# Side-chain changes in a minibinder against a Pseudomonas DUF4279 protein

The binder covers a patch of beta strands and neighbouring loops on a DUF4279 domain-containing protein from Pseudomonas. Tyrosines and small residues share this surface with charged side chains, many of them glutamates. The binder has 64 residues and meets it with two helices and their connecting loop.

Target sequence: MSFECTLEITANSSQNFSSSKFHVNLPKQYAYKENQKNGNISVSSNDFSFSSWPEFEKNTYDFLENLNFMSSEKELDALALRIAIYYDIEETVIFPFCFSNGLIKKAYEMKLSLEINGYPCSRES

Starting binder: SEETRRLIEFLEEQLERIAKLIEIYMKLAKEAGENSDDYEYYIKHLKRAYRRIAKRLIKIIEEA

Helix 1 lies against target I89, E90 and P120. Helix 2 crosses the strands, passing from target N35 and R82 over Y86 and Y119 to the C-terminal tail.

Structures and binding outcomes here all come from computation, with nothing measured. Each variant is built on the best design so far, called the baseline, and compared with it.

## N to D at position 35

Changing N to D at position 35 leaves predicted affinity about the same. This binder loop residue makes no lasting target contact in either form, so the added charge has no obvious partner. The starting design remains the baseline.

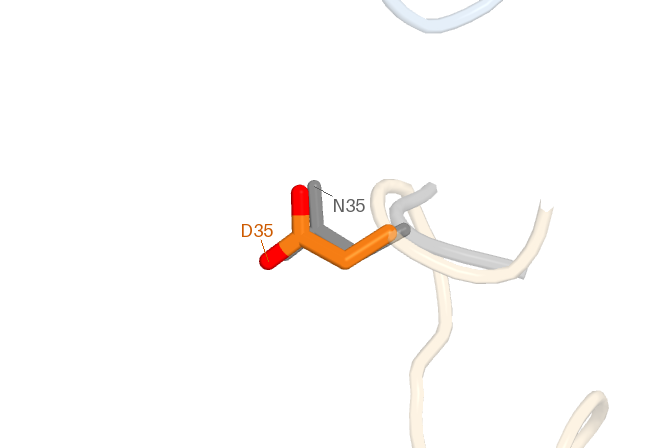
N to D at position 35, with the old side chain gray and the new one orange; target residues, blue in other close-ups, are too distant to appear. These views use one predicted model apiece and draw its polar contacts as dashes; the discussion ignores those that don't recur across predictions.

## L to D at position 11, E to P at position 40

With L to D at position 11 and E to P at position 40, the modelled interaction gets far weaker. Binder L11 normally rests against target I89, while binder E40 has no steady partner. The variant cannot be placed reliably on the target. A charge in a hydrophobic contact and a proline within helix 2 are both plausible causes.

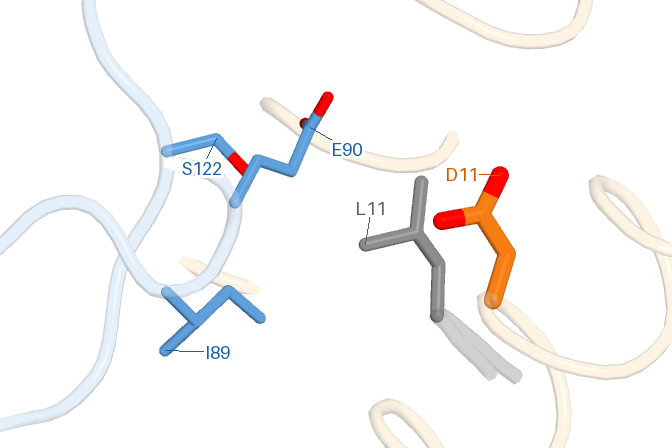
L to D at position 11, overlaid on the baseline pose beside target I89, E90 and S122.

## L to N at position 46

L to N at position 46 makes little difference in silico. The polar asparagine still lies against target Y119, apparently standing in for leucine well enough in this setting. The baseline keeps leucine.

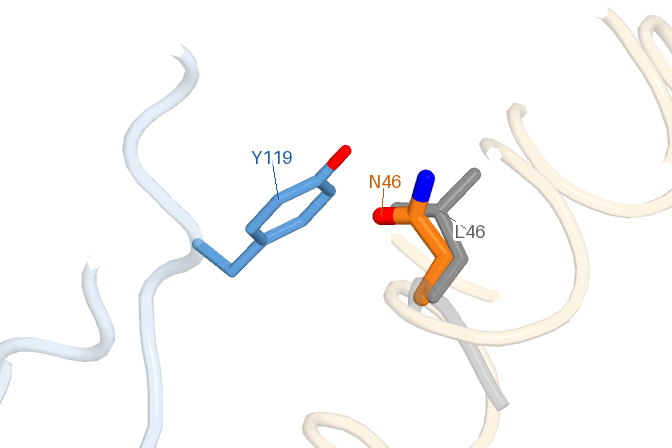
L to N at position 46, beside target Y119.

## Y to D at position 41, R to K at position 52

Predicted affinity falls with Y to D at position 41 and R to K at position 52. Binder Y41 lies against target E8 and R82. Aspartate forms a salt bridge with R82 but brings negative charge near E8. Binder Y42 also loses its hydrogen bond to target R82, and binder K44 its salt bridge to target E8.

Binder K52 retains target E4 and C121 and adds a salt bridge to E124, making position 41 the likelier, though unproven, culprit.

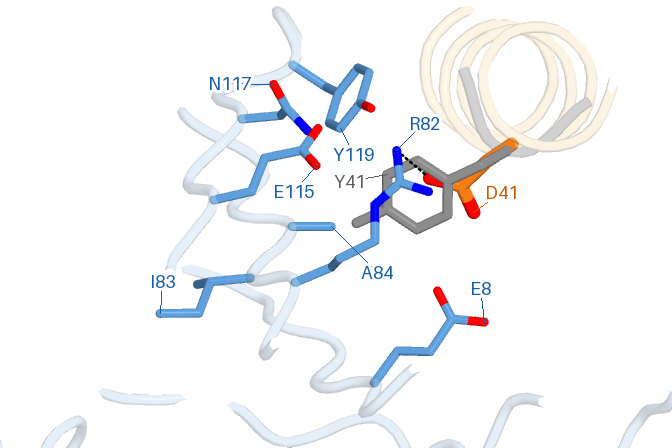
Y to D at position 41, with target E8, R82 and their neighbours.

## R to T at position 56

R to T at position 56 is predicted to impair binding. Threonine stays against target S122 and hydrogen-bonds to its backbone, but the salt bridge to target E90 disappears. Binder R48 also loses its bridge to target E4, and binder I53 its contact with target I89. The new bond seems too little compensation.

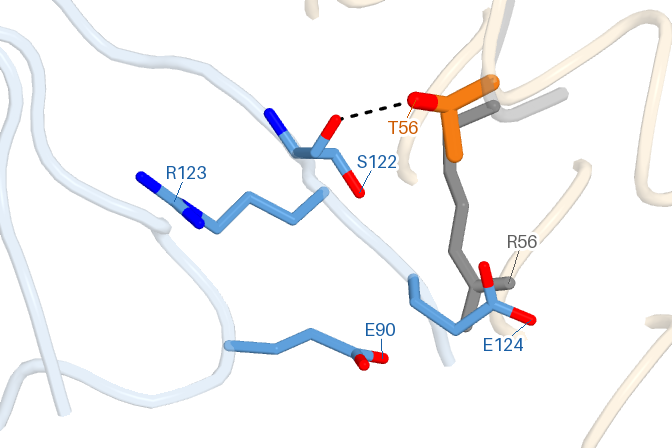
R to T at position 56, near target E90 and S122 to E124.

## H to M at position 45, R to H at position 52

The variant combining H to M at position 45 and R to H at position 52 underperforms in silico. Binder H45 sits among target A84, Y86 and Y119 and hydrogen-bonds to Y86. Methionine keeps both tyrosines, with a backbone hydrogen bond to Y86, but loses A84.

Binder H52 gives up the salt bridge to target E4 and only grazes C121 and S122. The links from binder Y42 to target R82 and binder K44 to target E8 also go. Either change could be responsible.

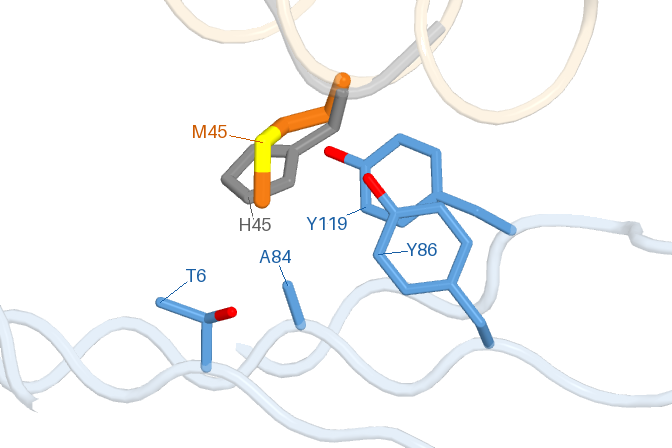
H to M at position 45, among target T6, A84, Y86 and Y119.

## R to E at position 56

After R to E at position 56, the modelled interaction gets weaker. Contact with target S122 survives, but the salt bridge to target E90 becomes a meeting of like charges, and binder I53 again leaves target I89. Together with the threonine result, this suggests that a long, positive side chain suits the site.

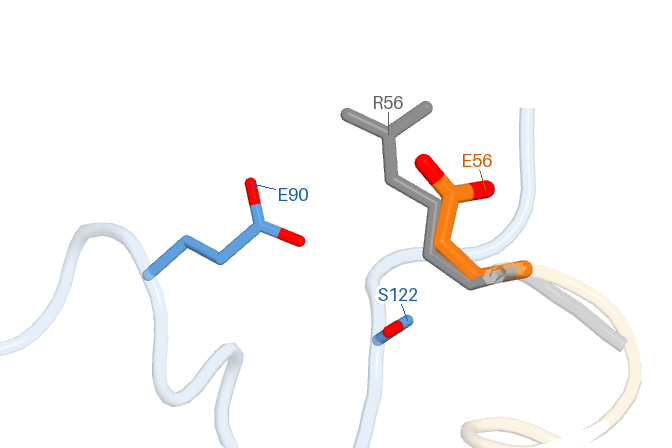
R to E at position 56, beside target E90 and S122.

## Y to N at position 41, R to M at position 52

Pairing Y to N at position 41 with R to M at position 52 lowers predicted affinity. Asparagine touches target R82 but no longer E8, while methionine keeps target C121 without the salt bridge to E4. Binder Y42 loses its hydrogen bonds to target R82 and E115. No negative charge is added here, so lost contacts are a likelier explanation than repulsion.

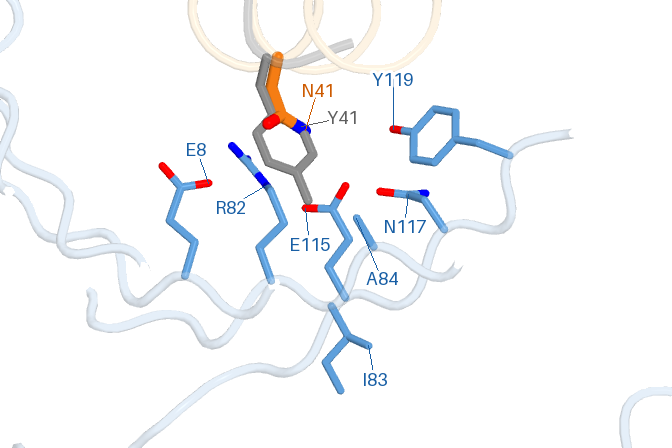
Y to N at position 41, near target E8, R82 and E115.

## E to Q at position 34, Y to D at position 41

E to Q at position 34 and Y to D at position 41 are together predicted to impair binding. Binder Q34 keeps the backbone hydrogen bond to target N38 but loses K37. Binder D41 again pairs with target R82 while approaching E8, and binder Y42 loses its bond to R82. Like charges also meet elsewhere: binder D38 with target E115, and binder K44 with target K33. Poorer charge matching may explain the decline.

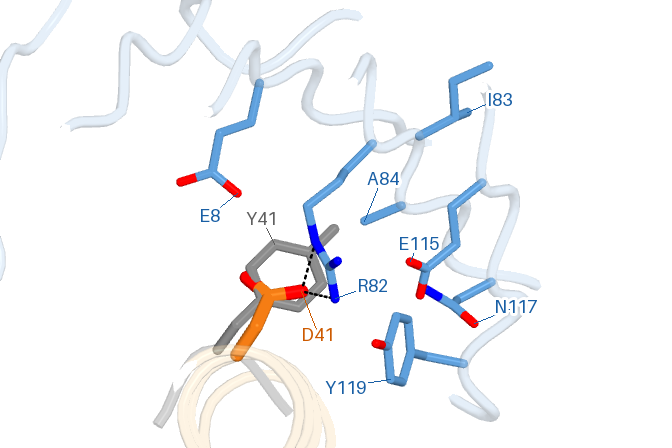
Y to D at position 41, with target residues including E8, R82 and E115.

## Q to F at position 14, D to Q at position 38

The modelled interaction weakens with Q to F at position 14 and D to Q at position 38. Phenylalanine adds target P120 to the existing I89 contact. Binder Q38 trades a salt bridge with target R82 for hydrogen bonds to R82 and E115, and binder Y42 loses its own bond to R82. The missing charge pair may outweigh the extra packing, although neither change is tested alone.

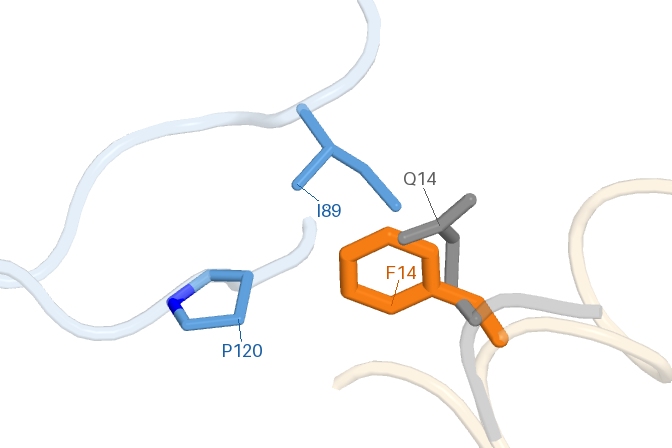
Q to F at position 14, beside target I89 and P120.

## E to D at position 34, R to H at position 48

Predicted affinity rises with E to D at position 34 and R to H at position 48. Binder D34 preserves the contact with target K37 and the backbone hydrogen bond to N38. Binder R48 has salt bridges to target E4 and D47 and a hydrogen bond to T6. Histidine replaces these with a hydrogen bond to E4 while staying against target Y86.

The contacts do not readily explain the gain, and neither change can take sole credit. Both enter the baseline.

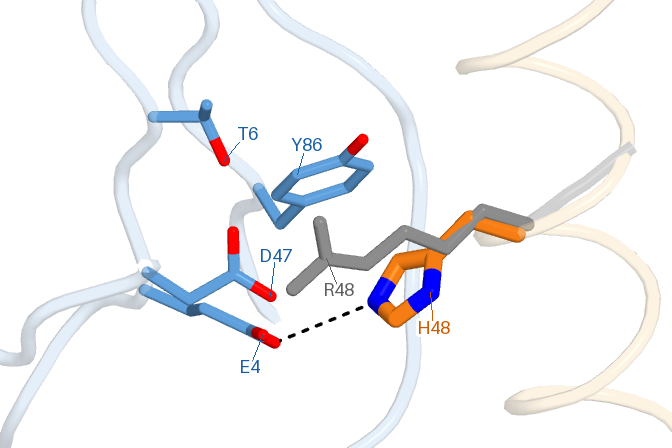
R to H at position 48, among target E4, T6, D47 and Y86.

## R to Y at position 52

R to Y at position 52 underperforms the new baseline in silico. The ring lies against target Y86 and C121, but target E4 loses both its salt bridge to this position and its hydrogen bond to binder H48. Binder A49 shifts from target Y86 to P120, which binder I53 now touches too. The bulky ring may disturb how the helix sits.

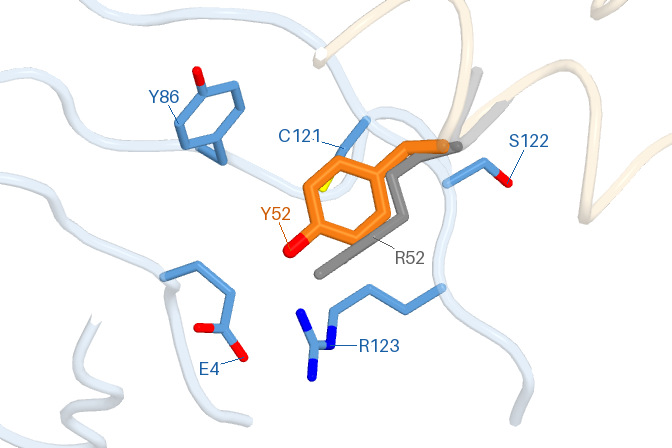
R to Y at position 52, near target E4, Y86 and C121.

## A to G at position 49

A to G at position 49 is predicted to improve binding. Alanine presses against target Y86, whereas glycine only brushes Y86, P120 and C121. Binder L11 gains contact with target E90, and binder Y42 loses its hydrogen bond to target E115. Glycine usually costs helix stability, but removing a methyl group may let the surrounding residues settle better. G49 joins the baseline.

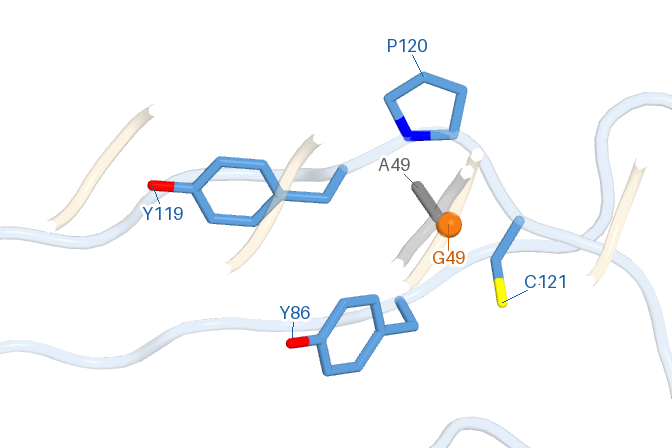
A to G at position 49, facing target Y86, Y119, P120 and C121.

## H to F at position 48

Predicted affinity holds steady with H to F at position 48. Phenylalanine keeps target Y86 and reaches C121, while binder R52 gains packing against target S122. Either ring appears adequate, and histidine stays.

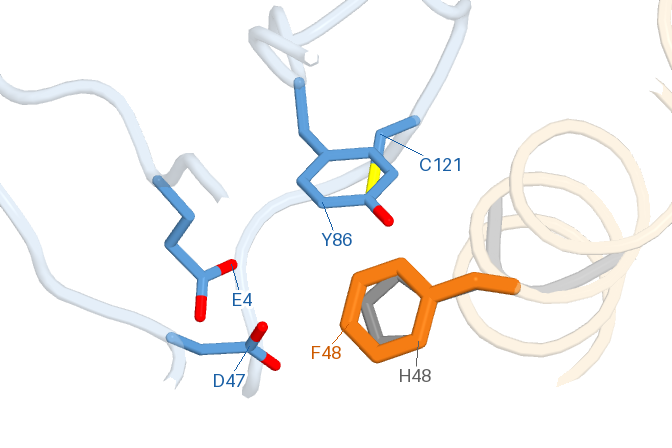
H to F at position 48, with target E4, D47, Y86 and C121.

## L to N at position 46 on the current baseline

This time, L to N at position 46 makes the modelled interaction far weaker. Leucine lies against target Y119, but the asparagine variant has no dependable binding arrangement. The same change is neutral in the starting design, so its effect depends on background. Perhaps the binder relies more on this hydrophobic contact once it carries D34, H48 and G49.

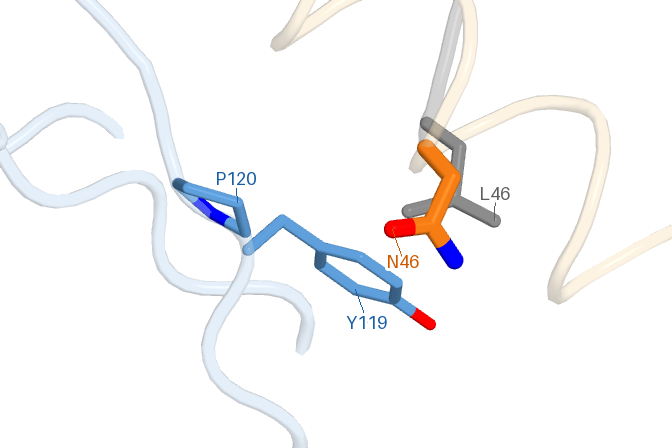
L to N at position 46, beside target Y119 and P120.

## Q to T at position 14, G to A at position 49

Combine Q to T at position 14 with G to A at position 49, and predicted affinity falls sharply. Threonine still touches target I89, and alanine returns to target Y86. Binder Y42 regains its bond to target E115, but binder L11 loses target E90 and binder I53 loses target I89. This fits the idea that the methyl group hinders seating, though threonine, a poorer helix former than glutamine, may contribute.

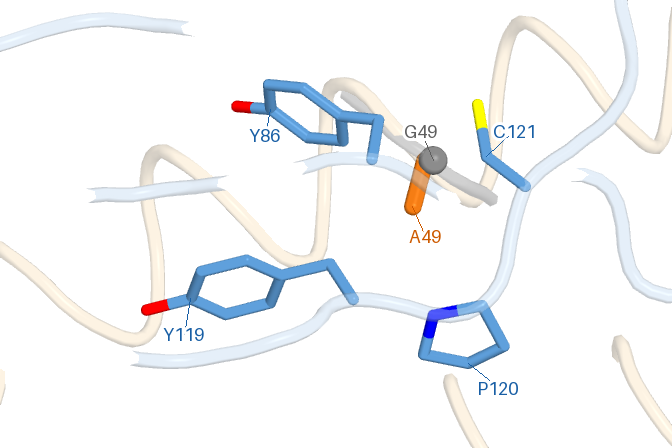
G to A at position 49, facing target Y86 and Y119 to C121.

## K to Q at position 59

K to Q at position 59 leaves the modelled interaction essentially unchanged. A glancing contact with target S125 becomes a hydrogen bond, probably worth little at the very end of the target chain. Lysine is retained.

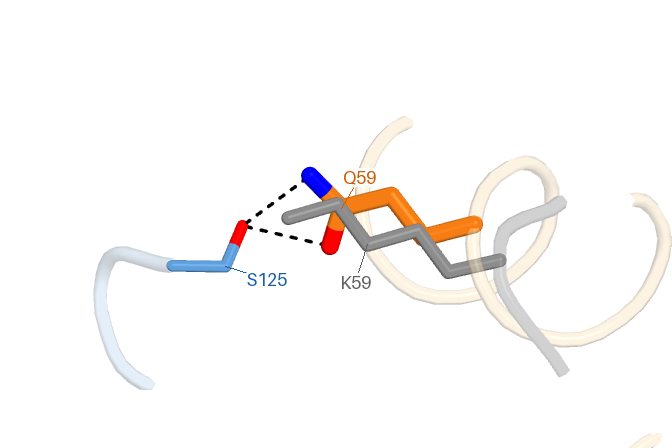
K to Q at position 59, beside target S125.

## R to N at position 52

The variant with R to N at position 52 roughly matches the baseline in silico and is not adopted. Asparagine keeps target C121 but gives up the salt bridge to E4, the contact with E124 and the hydrogen bond to the S122 backbone. The charge thus looks dispensable here, so tyrosine's earlier result may reflect its bulk or the different background.

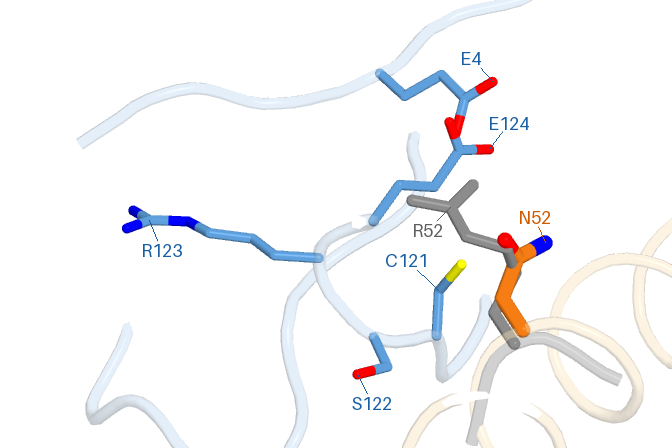
R to N at position 52, near target E4 and C121 to E124.

## Y to F at position 41

Y to F at position 41 is predicted to impair binding. The ring still rests against target E8 and R82. Farther away, binder D34 loses target K37, while binder R52 and R56 gain contacts with the target's tail. The hydroxyl may suit these charged surroundings, but no specific bond explains the loss. Tyrosine stays.

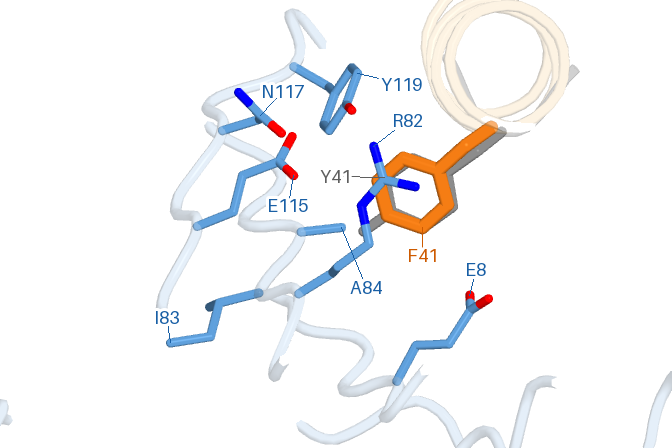
Y to F at position 41, with target E8, R82 and nearby strand residues.

## What this target wants from a binder

The best design carries E to D at position 34, R to H at position 48 and A to G at position 49. Its modelled interaction is far stronger than that of the starting design, and its interface is confidently predicted.

Final binder: SEETRRLIEFLEEQLERIAKLIEIYMKLAKEAGDNSDDYEYYIKHLKHGYRRIAKRLIKIIEEA

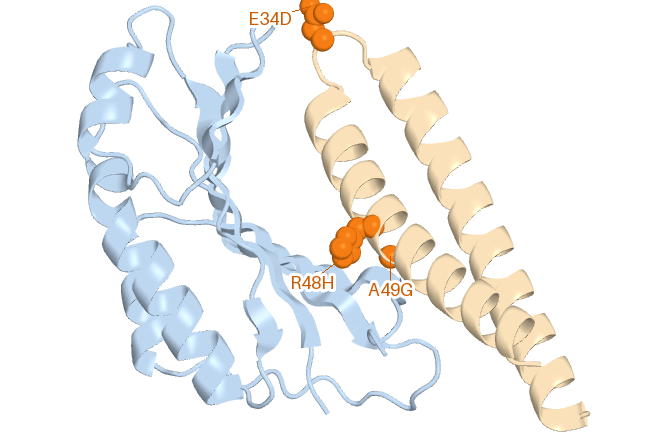
The final complex, with the target pale blue, the binder pale orange and side chains that differ from the start as orange spheres.

At the centre, the predictions favor a close fit over target Y86 and Y119: binder H45 for packing and hydrogen bonding, hydrophobic L46, histidine or phenylalanine at 48, and glycine at 49. Binder F10, L11, Q14, I18 and I53 cover the nonpolar patch at target I89 and P120.

Around that centre, they favor binder Y41 against target E8 and R82, and binder R56 paired with target E90. The best design also keeps salt bridges from binder D38 to target R82 and binder K44 to target E8, while binder D34 and D37 hold the region around target N38. None of those four is tested alone. Binder position 35 tolerates aspartate, 52 asparagine and 59 glutamine.

The predictions argue against replacing binder Y41 or R56, placing tyrosine at 52, or putting asparagine at 46 in the final background. Paired changes also cast doubt on acids facing target E8 or I89 and on proline within helix 2. Extra contacts alone do not reliably raise predicted affinity, and a change tolerated in one design needs checking again once its neighbours change.